Designing a minibinder against a plant C2 domain-containing protein

The target is a C2 domain-containing protein from the Pentapetalae, a group of flowering plants, and may be represented here by just one domain. The site lies toward its C-terminal end and combines strand, loop and helix.

Target sequence: MNPLSLSSSSSRLLEVTVISGENLLDNRKQPVKKNAFVNIKSESYSCNLQTTKMDKEGGGFPKWNEKLIVDLPMHARHLTVEVQCKSSSGIKTIGIAKVPTSDFIGGILPEDYLHFLSYRLRNEKGEKNGIIIFLLGLRMRRPSLKVRPAVLRLIRSSGRPHR

Starting minibinder, 77 residues: MSKEKKELLKAILDDFLEKVKRLGEDGWMGPIRNFKNITKEEIEEVKEEYKKAGLTLIPIEDPEDGNTVAIFPPKNQ

Predicted structure:
């Protein structure tokens, strides 16, 4: 490892609050038992992976409510959100969501906008396997305030069907 | 509402609607707060048009952000 080797490409810092997963199944189509965690990668082969702690109690409905700071290269087309679980036989991939960067960067929205996002997770066979829910904002300036309680109540009352 | 402000609001709503339609079963985008200093009257000017397209606009008065709007996608998933 060369300590003087620096990337010349610019990047953005993302503040990602990983909220929860819903309806996560293992490879036998049974609810995940425990130890789910989330990896966020700015690119598929990046070594700058950010990882949540394991949720030990939520099973197939894990809750993390954990903030991660993710370094996103300026040319990245996707943010990869991967859910895994740890068991005695090792680490198994539950599902992956590839989030287009165009969903939260660019266009006409202000850069300090706080995005509330939910994406379908798909397993290694491409099959639907639950959803991942998170908040995402740019950290280039003072962090935006959390989603206001009034907005949170509206979100919770709107429901989020799953299958 | 000024012509420029109305055009900006509609562009944001159209962009959100496009993303919601693309996501279908693969995602859900929650309410968006993207306009400070937008009045309830201004929201009402576009509310019915976008309700027909599947977006619900709810005015919010926030002590810190002032008048803003929450934009909800269709609940049909």
């Amino acid at each position: 490892m060369n300590p003087l080797s620096l990337s010349s490409s610019s990047s953005r810092l993302l503040e990602v609050t990983v909220i929860s997963g819903e309806n996560l199944l293992d490879n036998r189509k049974q609810p995940v038992k425990k130890n789910a965690f989330v990896n966020i990668k700015s690119e598929s082969y990046s070594c700058n992976l950010q990882t949540t702690k394991m949720d030990k109690e939520g099973g197939g409905f894990p809750k993390w409510n954990e903030k991660l700071i993710v370094d996103l290269p300026m040319h990245a087309r996707h943010l990869t959100v991967e859910v895994q679980c740890k068991s005695s036989s090792g680490i198994k991939t539950i599902g992956i969501a590839k989030v287009p960067t165009s969903d939260f960067i660019g266009g006409i929205l202000p850069e300090d906008y706080l995005h509330f996002l939910s994406y379908r997770l798909r397993n290694e066979k491409g099959e639907k396997n639950g959803i991942i829910i998170f908040l995402l904002g740019l950290r280039m300036r003072r962090p935006s305030l959390k989603v206001r309680p009034a907005v949170l109540r509206l979100i919770r009352s709107s429901g989020r069907p799953h299958r | 509402m000024s012509k420029e402000k109305k055009e900006l609001l509609k562009a944001i709503l159209d962009d959100f609607l496009e993303k919601v339609k693309r996501l279908g079963e693969d995602g859900w985008m929650g309410p968006i707060r993207n306009f400070k200093n937008i009045t309830k009257e201004e929201i009402e000017e576009v509310k019915e048009e976008y309700k027909k397209a599947g977006l619900t606009l709810i005015p919010i008065e926030d002590p810190e952000d002032g008048n803003t709007v929450a934009i909800f996608p269709p609940k049909n998933q």

All structures and outcomes here are computed, and none is measured. Each round makes replacements in the parent, meaning the best binder so far. The starting design has no reliable docked position.

1. Is the R22I, E25G variant a stronger binder than the parent, or a weaker one? Prediction: weaker. The pair removes charges from the binder's first helix and a nearby loop. Neither design docks convincingly, so contacts cannot explain the difference.

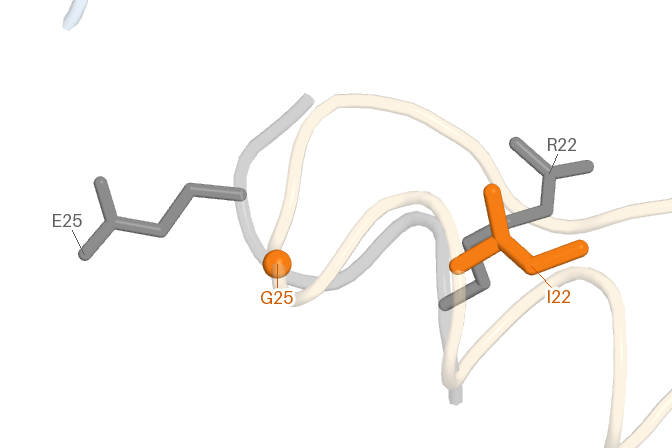
E25G and R22I, with the old binder overlaid on the new pose and no target residue near enough to draw; close-ups show old side chains gray, new ones orange and target residues blue. Each close-up shows one of several predicted models, with close polar atoms joined by dashes; the text counts only contacts that most of the models share.

2. Should L8A, L23F and D65K go into affinity maturation? Prediction: no, they seem to undermine binding. They shrink a first-helix side chain, enlarge one in a loop and reverse a third-strand charge, and the pose stays uncertain.

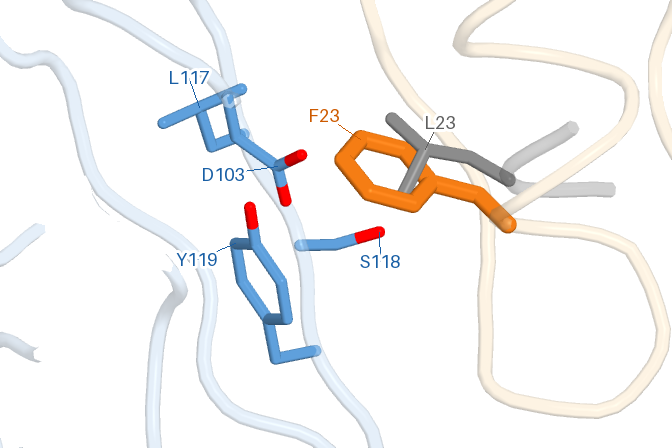
L23F with target Asp103, Leu117, Ser118 and Tyr119.

3. Are K19V, D26V and F72M harmful or helpful to the complex? Prediction: harmful. Valines replace charges in the first helix and a loop, and flexible methionine replaces a third-strand ring. No dependable interface emerges.

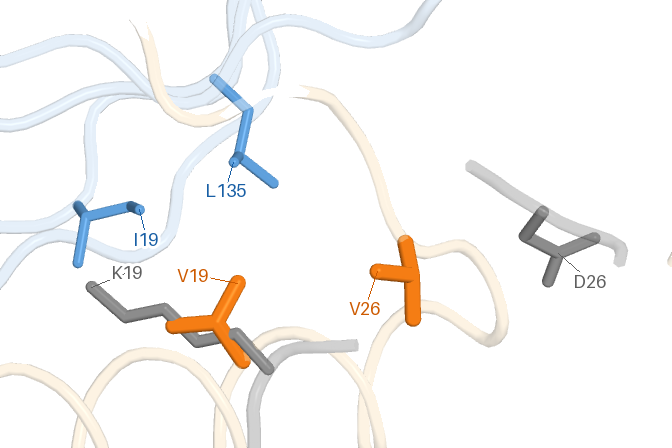
D26V and K19V near target Ile19 and Leu135, with the old binder overlaid on the new pose.

4. Do K19Q and N34D make a stronger binder or a weaker one? Prediction: weaker. The first helix loses a positive charge and the first strand gains a negative one, again without a pose that could explain the result. The starting design remains the parent.

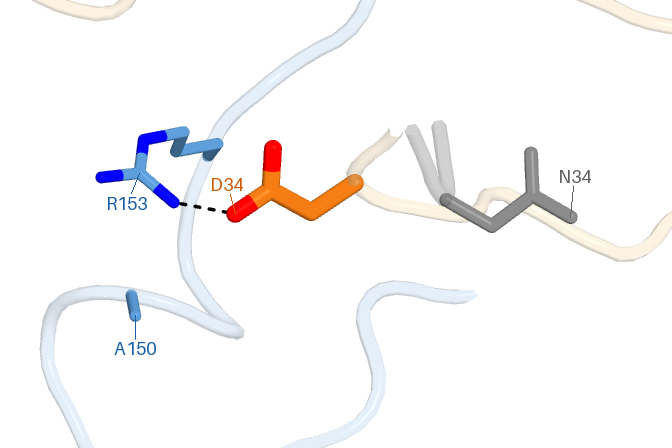
N34D near target Ala150 and Arg153, with the old binder overlaid on the new pose.

5. Should G30A and R33K be carried forward? Prediction: yes, they seem to boost binding greatly, and this variant becomes the parent. A confident pose appears, with the binder's first strand paired to a target strand. Ala30 forms a backbone hydrogen bond with target Phe116, while Lys33 forms one with target Leu114 and packs against it. Alanine is less flexible than glycine and may steady the strand, but neither replacement is tested alone.

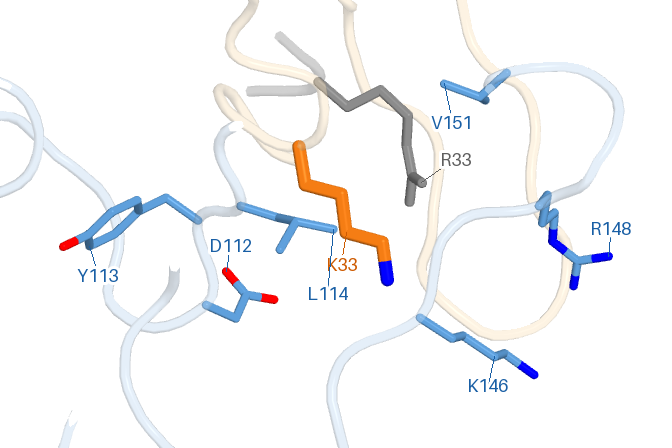
R33K with target Asp112, Tyr113, Leu114 and Arg148.

6. Do I32W and K75Q harm or help the complex? Prediction: they harm it severely. Binder Ile32 hydrogen-bonds to the backbone of target Leu114 and nestles among Leu114, Val147 and Val151. Tryptophan only grazes the target strand, perhaps being too bulky for that space, and binder Lys33 also loses its backbone bond. In a binder loop, Gln75 gives up the lysine's contact with target Ser158.

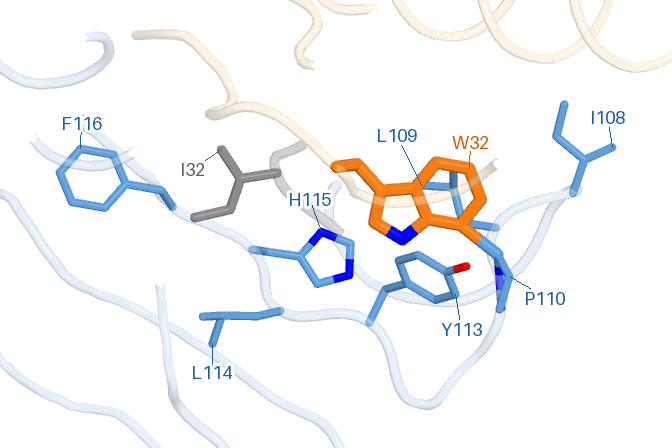
I32W with target Tyr113, Leu114, His115 and Phe116.

7. Which better describes W28I, stronger or weaker than the parent? Prediction: much weaker. On the binder's first strand, Trp28 lies against target Phe116, Ile155, Ser158, Arg160 and Pro161, with a backbone bond to Ser118. With isoleucine, docking becomes unreliable, which suggests that a small hydrophobic group cannot cover this surface.

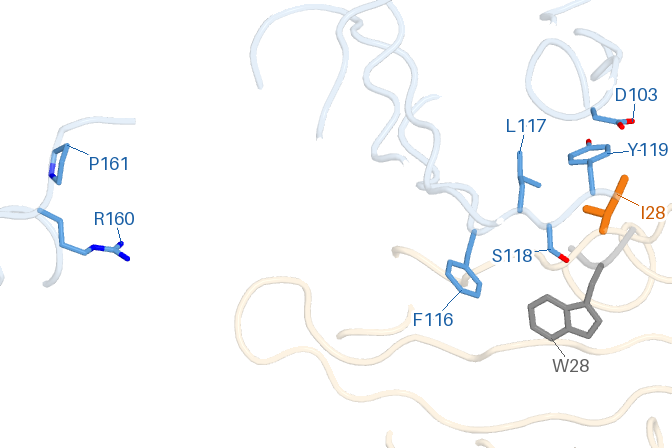
W28I with target Phe116, Ser118, Arg160 and Pro161.

8. Do K19R and F72M belong in the next design? Prediction: no, they seem to undermine binding badly. Binder Lys19 hydrogen-bonds to the backbone of target Ser102 and touches Asp103, while binder Phe72 rests on target Leu154, Ile155 and Ser158. The variant keeps the charge and hydrophobic character yet has no clear pose, and either replacement could be responsible.

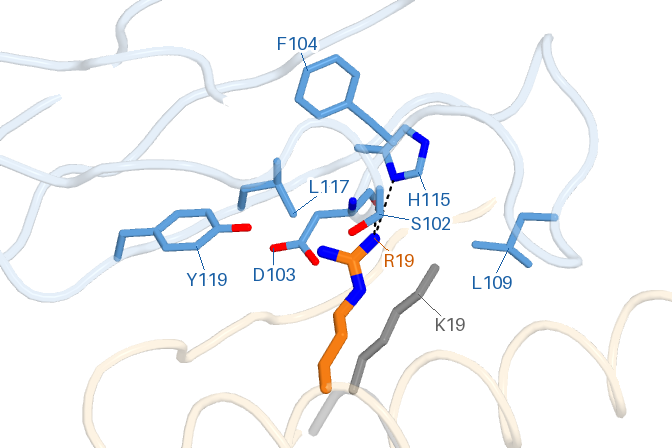
K19R with target Ser102, Asp103 and Phe104.

9. Is I60F harmful or helpful? Prediction: harmful. Ile60, on the binder's second strand, contacts target Val151, and phenylalanine reaches Leu154 as well. However, binder Pro31 and Lys33 lose contacts with target His115 and Leu114, including a backbone bond. The larger ring may push the paired strands apart.

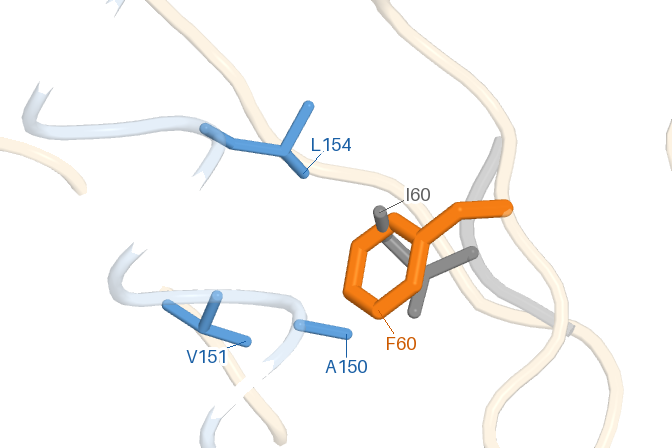
I60F with target Ala150, Val151 and Leu154, with the old binder overlaid on the new pose.

10. Does W28Y bind more strongly or more weakly than the parent? Prediction: far more weakly. Tyrosine is aromatic, but like isoleucine it leaves no trustworthy pose. The surface between target Phe116 and Pro161 probably needs tryptophan's broad double ring.

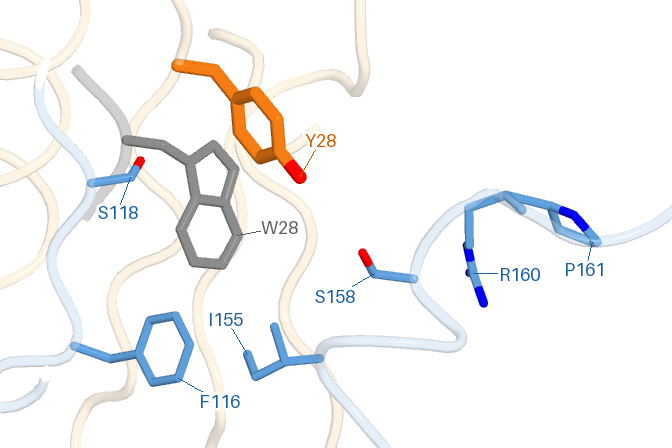
W28Y with target Phe116, Ile155, Arg160 and Pro161.

11. Should A11V and D62S go forward? Prediction: no, binding seems to suffer greatly. Ala11, in the binder's first helix, just brushes target Ile108, and second-strand Asp62 forms a salt bridge with target Arg148. The variant no longer docks reliably. Serine cannot supply that charge pair and valine suits helices less well, so both are suspects.

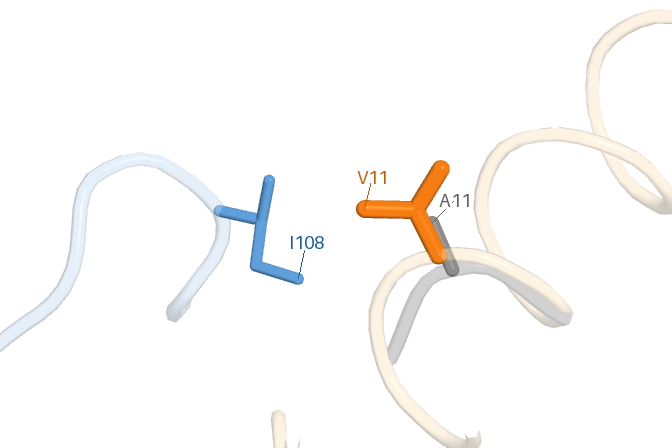
A11V near target Ile108, with the variant overlaid on the parent's pose.

12. Are R22G and G27N harmful or helpful? Prediction: very harmful. Binder Gly22 forfeits the arginine's salt bridge with target Asp103. Where binder Gly27 only skims target Ser118 and Tyr119, asparagine packs against Tyr119 and bonds to the Arg120 backbone. These gains come with losses, as binder Lys19, Leu23 and Pro31 give up contacts with target Ser102, Tyr119 and His115, respectively.

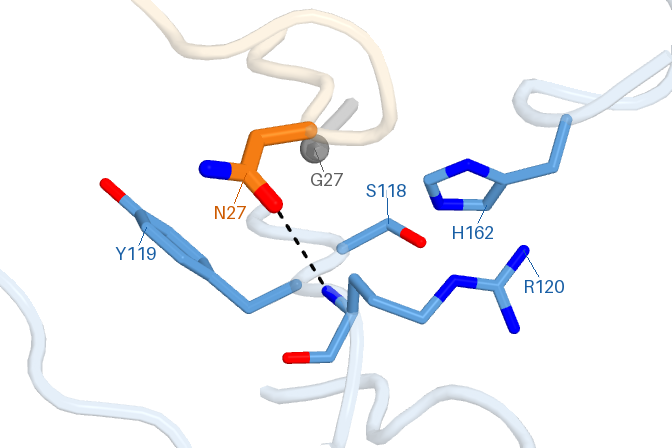
G27N with target Ser118, Tyr119, Arg120 and His162.

13. Is the K33R, K36Y, F72Y variant stronger or weaker? Prediction: weaker. The pose shifts, and binder Arg33 trades target Leu114 for Tyr113, landing near the like charges of Arg142 and Arg148. Binder Tyr36 exchanges a salt bridge with target Asp112 for contacts with Ile108 and Pro110, while binder Tyr72 leaves the target helix for Pro161. Repulsion and lost packing on target Val147 and Val151 may both contribute.

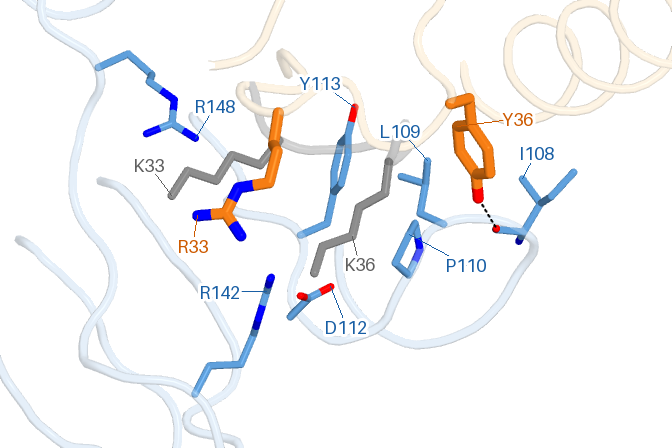
K33R and K36Y with target Pro110, Asp112, Tyr113, Arg142 and Arg148.

14. Should G27S be kept? Prediction: no, it seems to undermine binding severely. Adding even this small side chain beside target Ser118 and Tyr119 leaves the pose unresolved. Together with the asparagine variant, this suggests that the binder's first strand needs glycine's compactness or backbone freedom here.

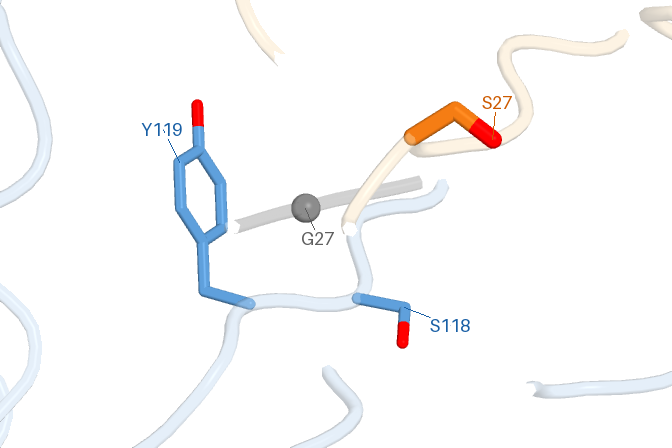
G27S with target Ser118 and Tyr119.

15. Do R22N, K33Y and F72V harm or help the complex? Prediction: they help, giving a new parent. In a shifted pose, binder Tyr33 leaves target Leu114 to lie on Leu109, Pro110 and Tyr113, a loop surface plausibly suited to an uncharged ring. Binder Val72 keeps target Ile155 and Ser158 but releases Leu154, and Asn22 drops the Asp103 salt bridge. Binder Asp15 and Lys19 gain bonds to the target backbone at Ile108 and Gly106. The gain cannot be assigned to one replacement.

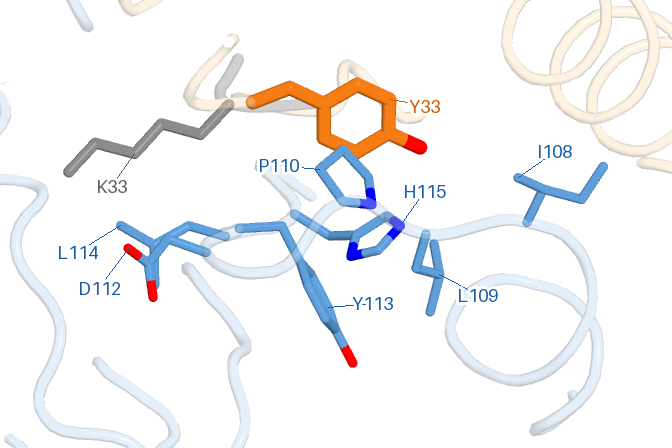
K33Y with target Leu109, Pro110, Tyr113 and Leu114.

16. Does P31G make a stronger binder or a weaker one? Prediction: stronger, and it becomes the parent. Both residues make only glancing contact near target Leu114. Elsewhere, binder Ala11 settles on target Ile108 and binder Ile12 on Pro110 and Tyr113, although some contacts go, including the Asp15 bond to Ile108. Removing a rigid proline from the first strand may let the binder seat better.

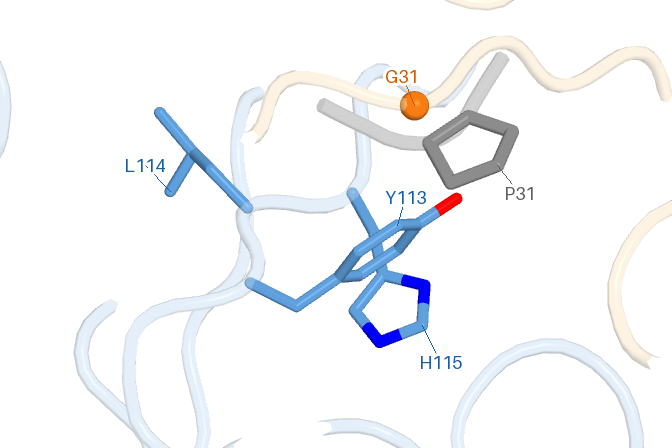
P31G with target Tyr113, Leu114 and His115.

17. Should L8R, K19F and A30L be carried forward? Prediction: no, they seem to weaken binding sharply. Binder Phe19 touches more of the target but cannot make lysine's hydrogen bond to the Gly106 backbone. Binder Leu30 keeps target Phe116 and adds Ile155, while position 8 stays peripheral. Binder Ala11, Asp15 and Asp26 lose packing on target Ile108, Leu109 and Arg122, respectively. The contacts do not single out a cause.

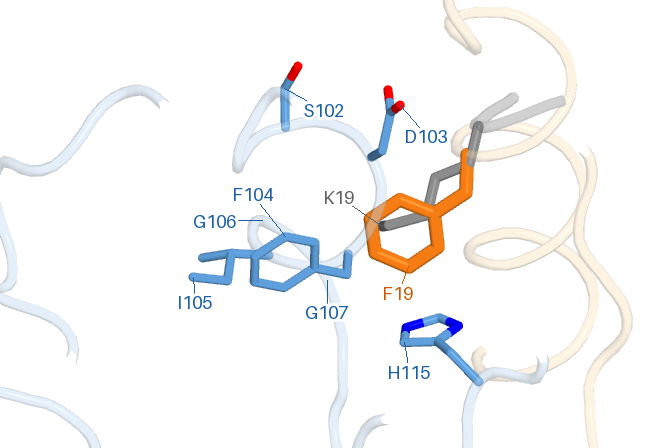
K19F with target Asp103, Phe104, Gly106 and His115.

The best design is that of round 16, carrying R22N, G30A, P31G, R33Y and F72V. It has a confident modelled interface and is predicted to bind far better than the start.

Final sequence: MSKEKKELLKAILDDFLEKVKNLGEDGWMAGIYNFKNITKEEIEEVKEEYKKAGLTLIPIEDPEDGNTVAIVPPKNQ

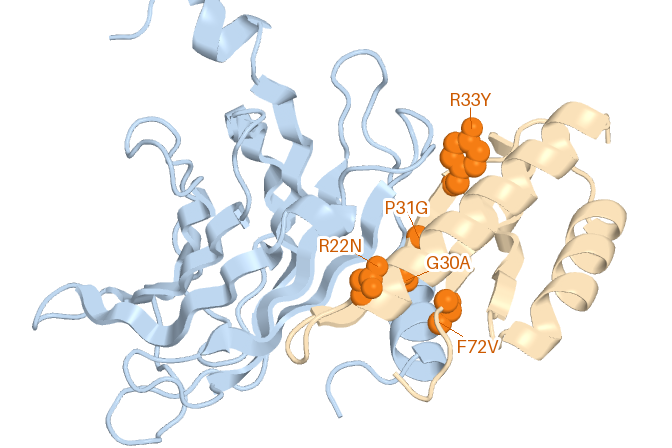
The final complex, with the target pale blue, the binder pale orange and side chains changed from the start as orange spheres.

The predictions favor a binder strand whose backbone pairs with target Leu114, Phe116, Ser118 and Arg120, through binder Ile32, Ala30, Trp28 and Asp26. Single replacements give the clearest guidance: tryptophan at binder position 28, glycine at 27, glycine over proline at 31, and isoleucine over phenylalanine at 60.

Other preferences rest on combined replacements and modelled contacts. Modest hydrophobic side chains at binder positions 32, 58, 60, 70 and 72 cover the target helix from Val151 to Ser158 and nearby Val147. Binder Tyr33, Ala11, Ile12 and Asp15 meet the target loop from Ile108 to Tyr113, and Lys19 bonds to the Gly106 backbone. Acidic binder residues at 25 and 26 pair with target Arg122, and one at 62 with Arg148.

The predictions discourage shrinking binder Trp28, adding a side chain at 27, placing large rings at 32 or 60 and, more tentatively, putting arginine at 33 near the target's arginines. Added local contacts often accompany weaker predicted binding, so each replacement is best judged across the whole interface.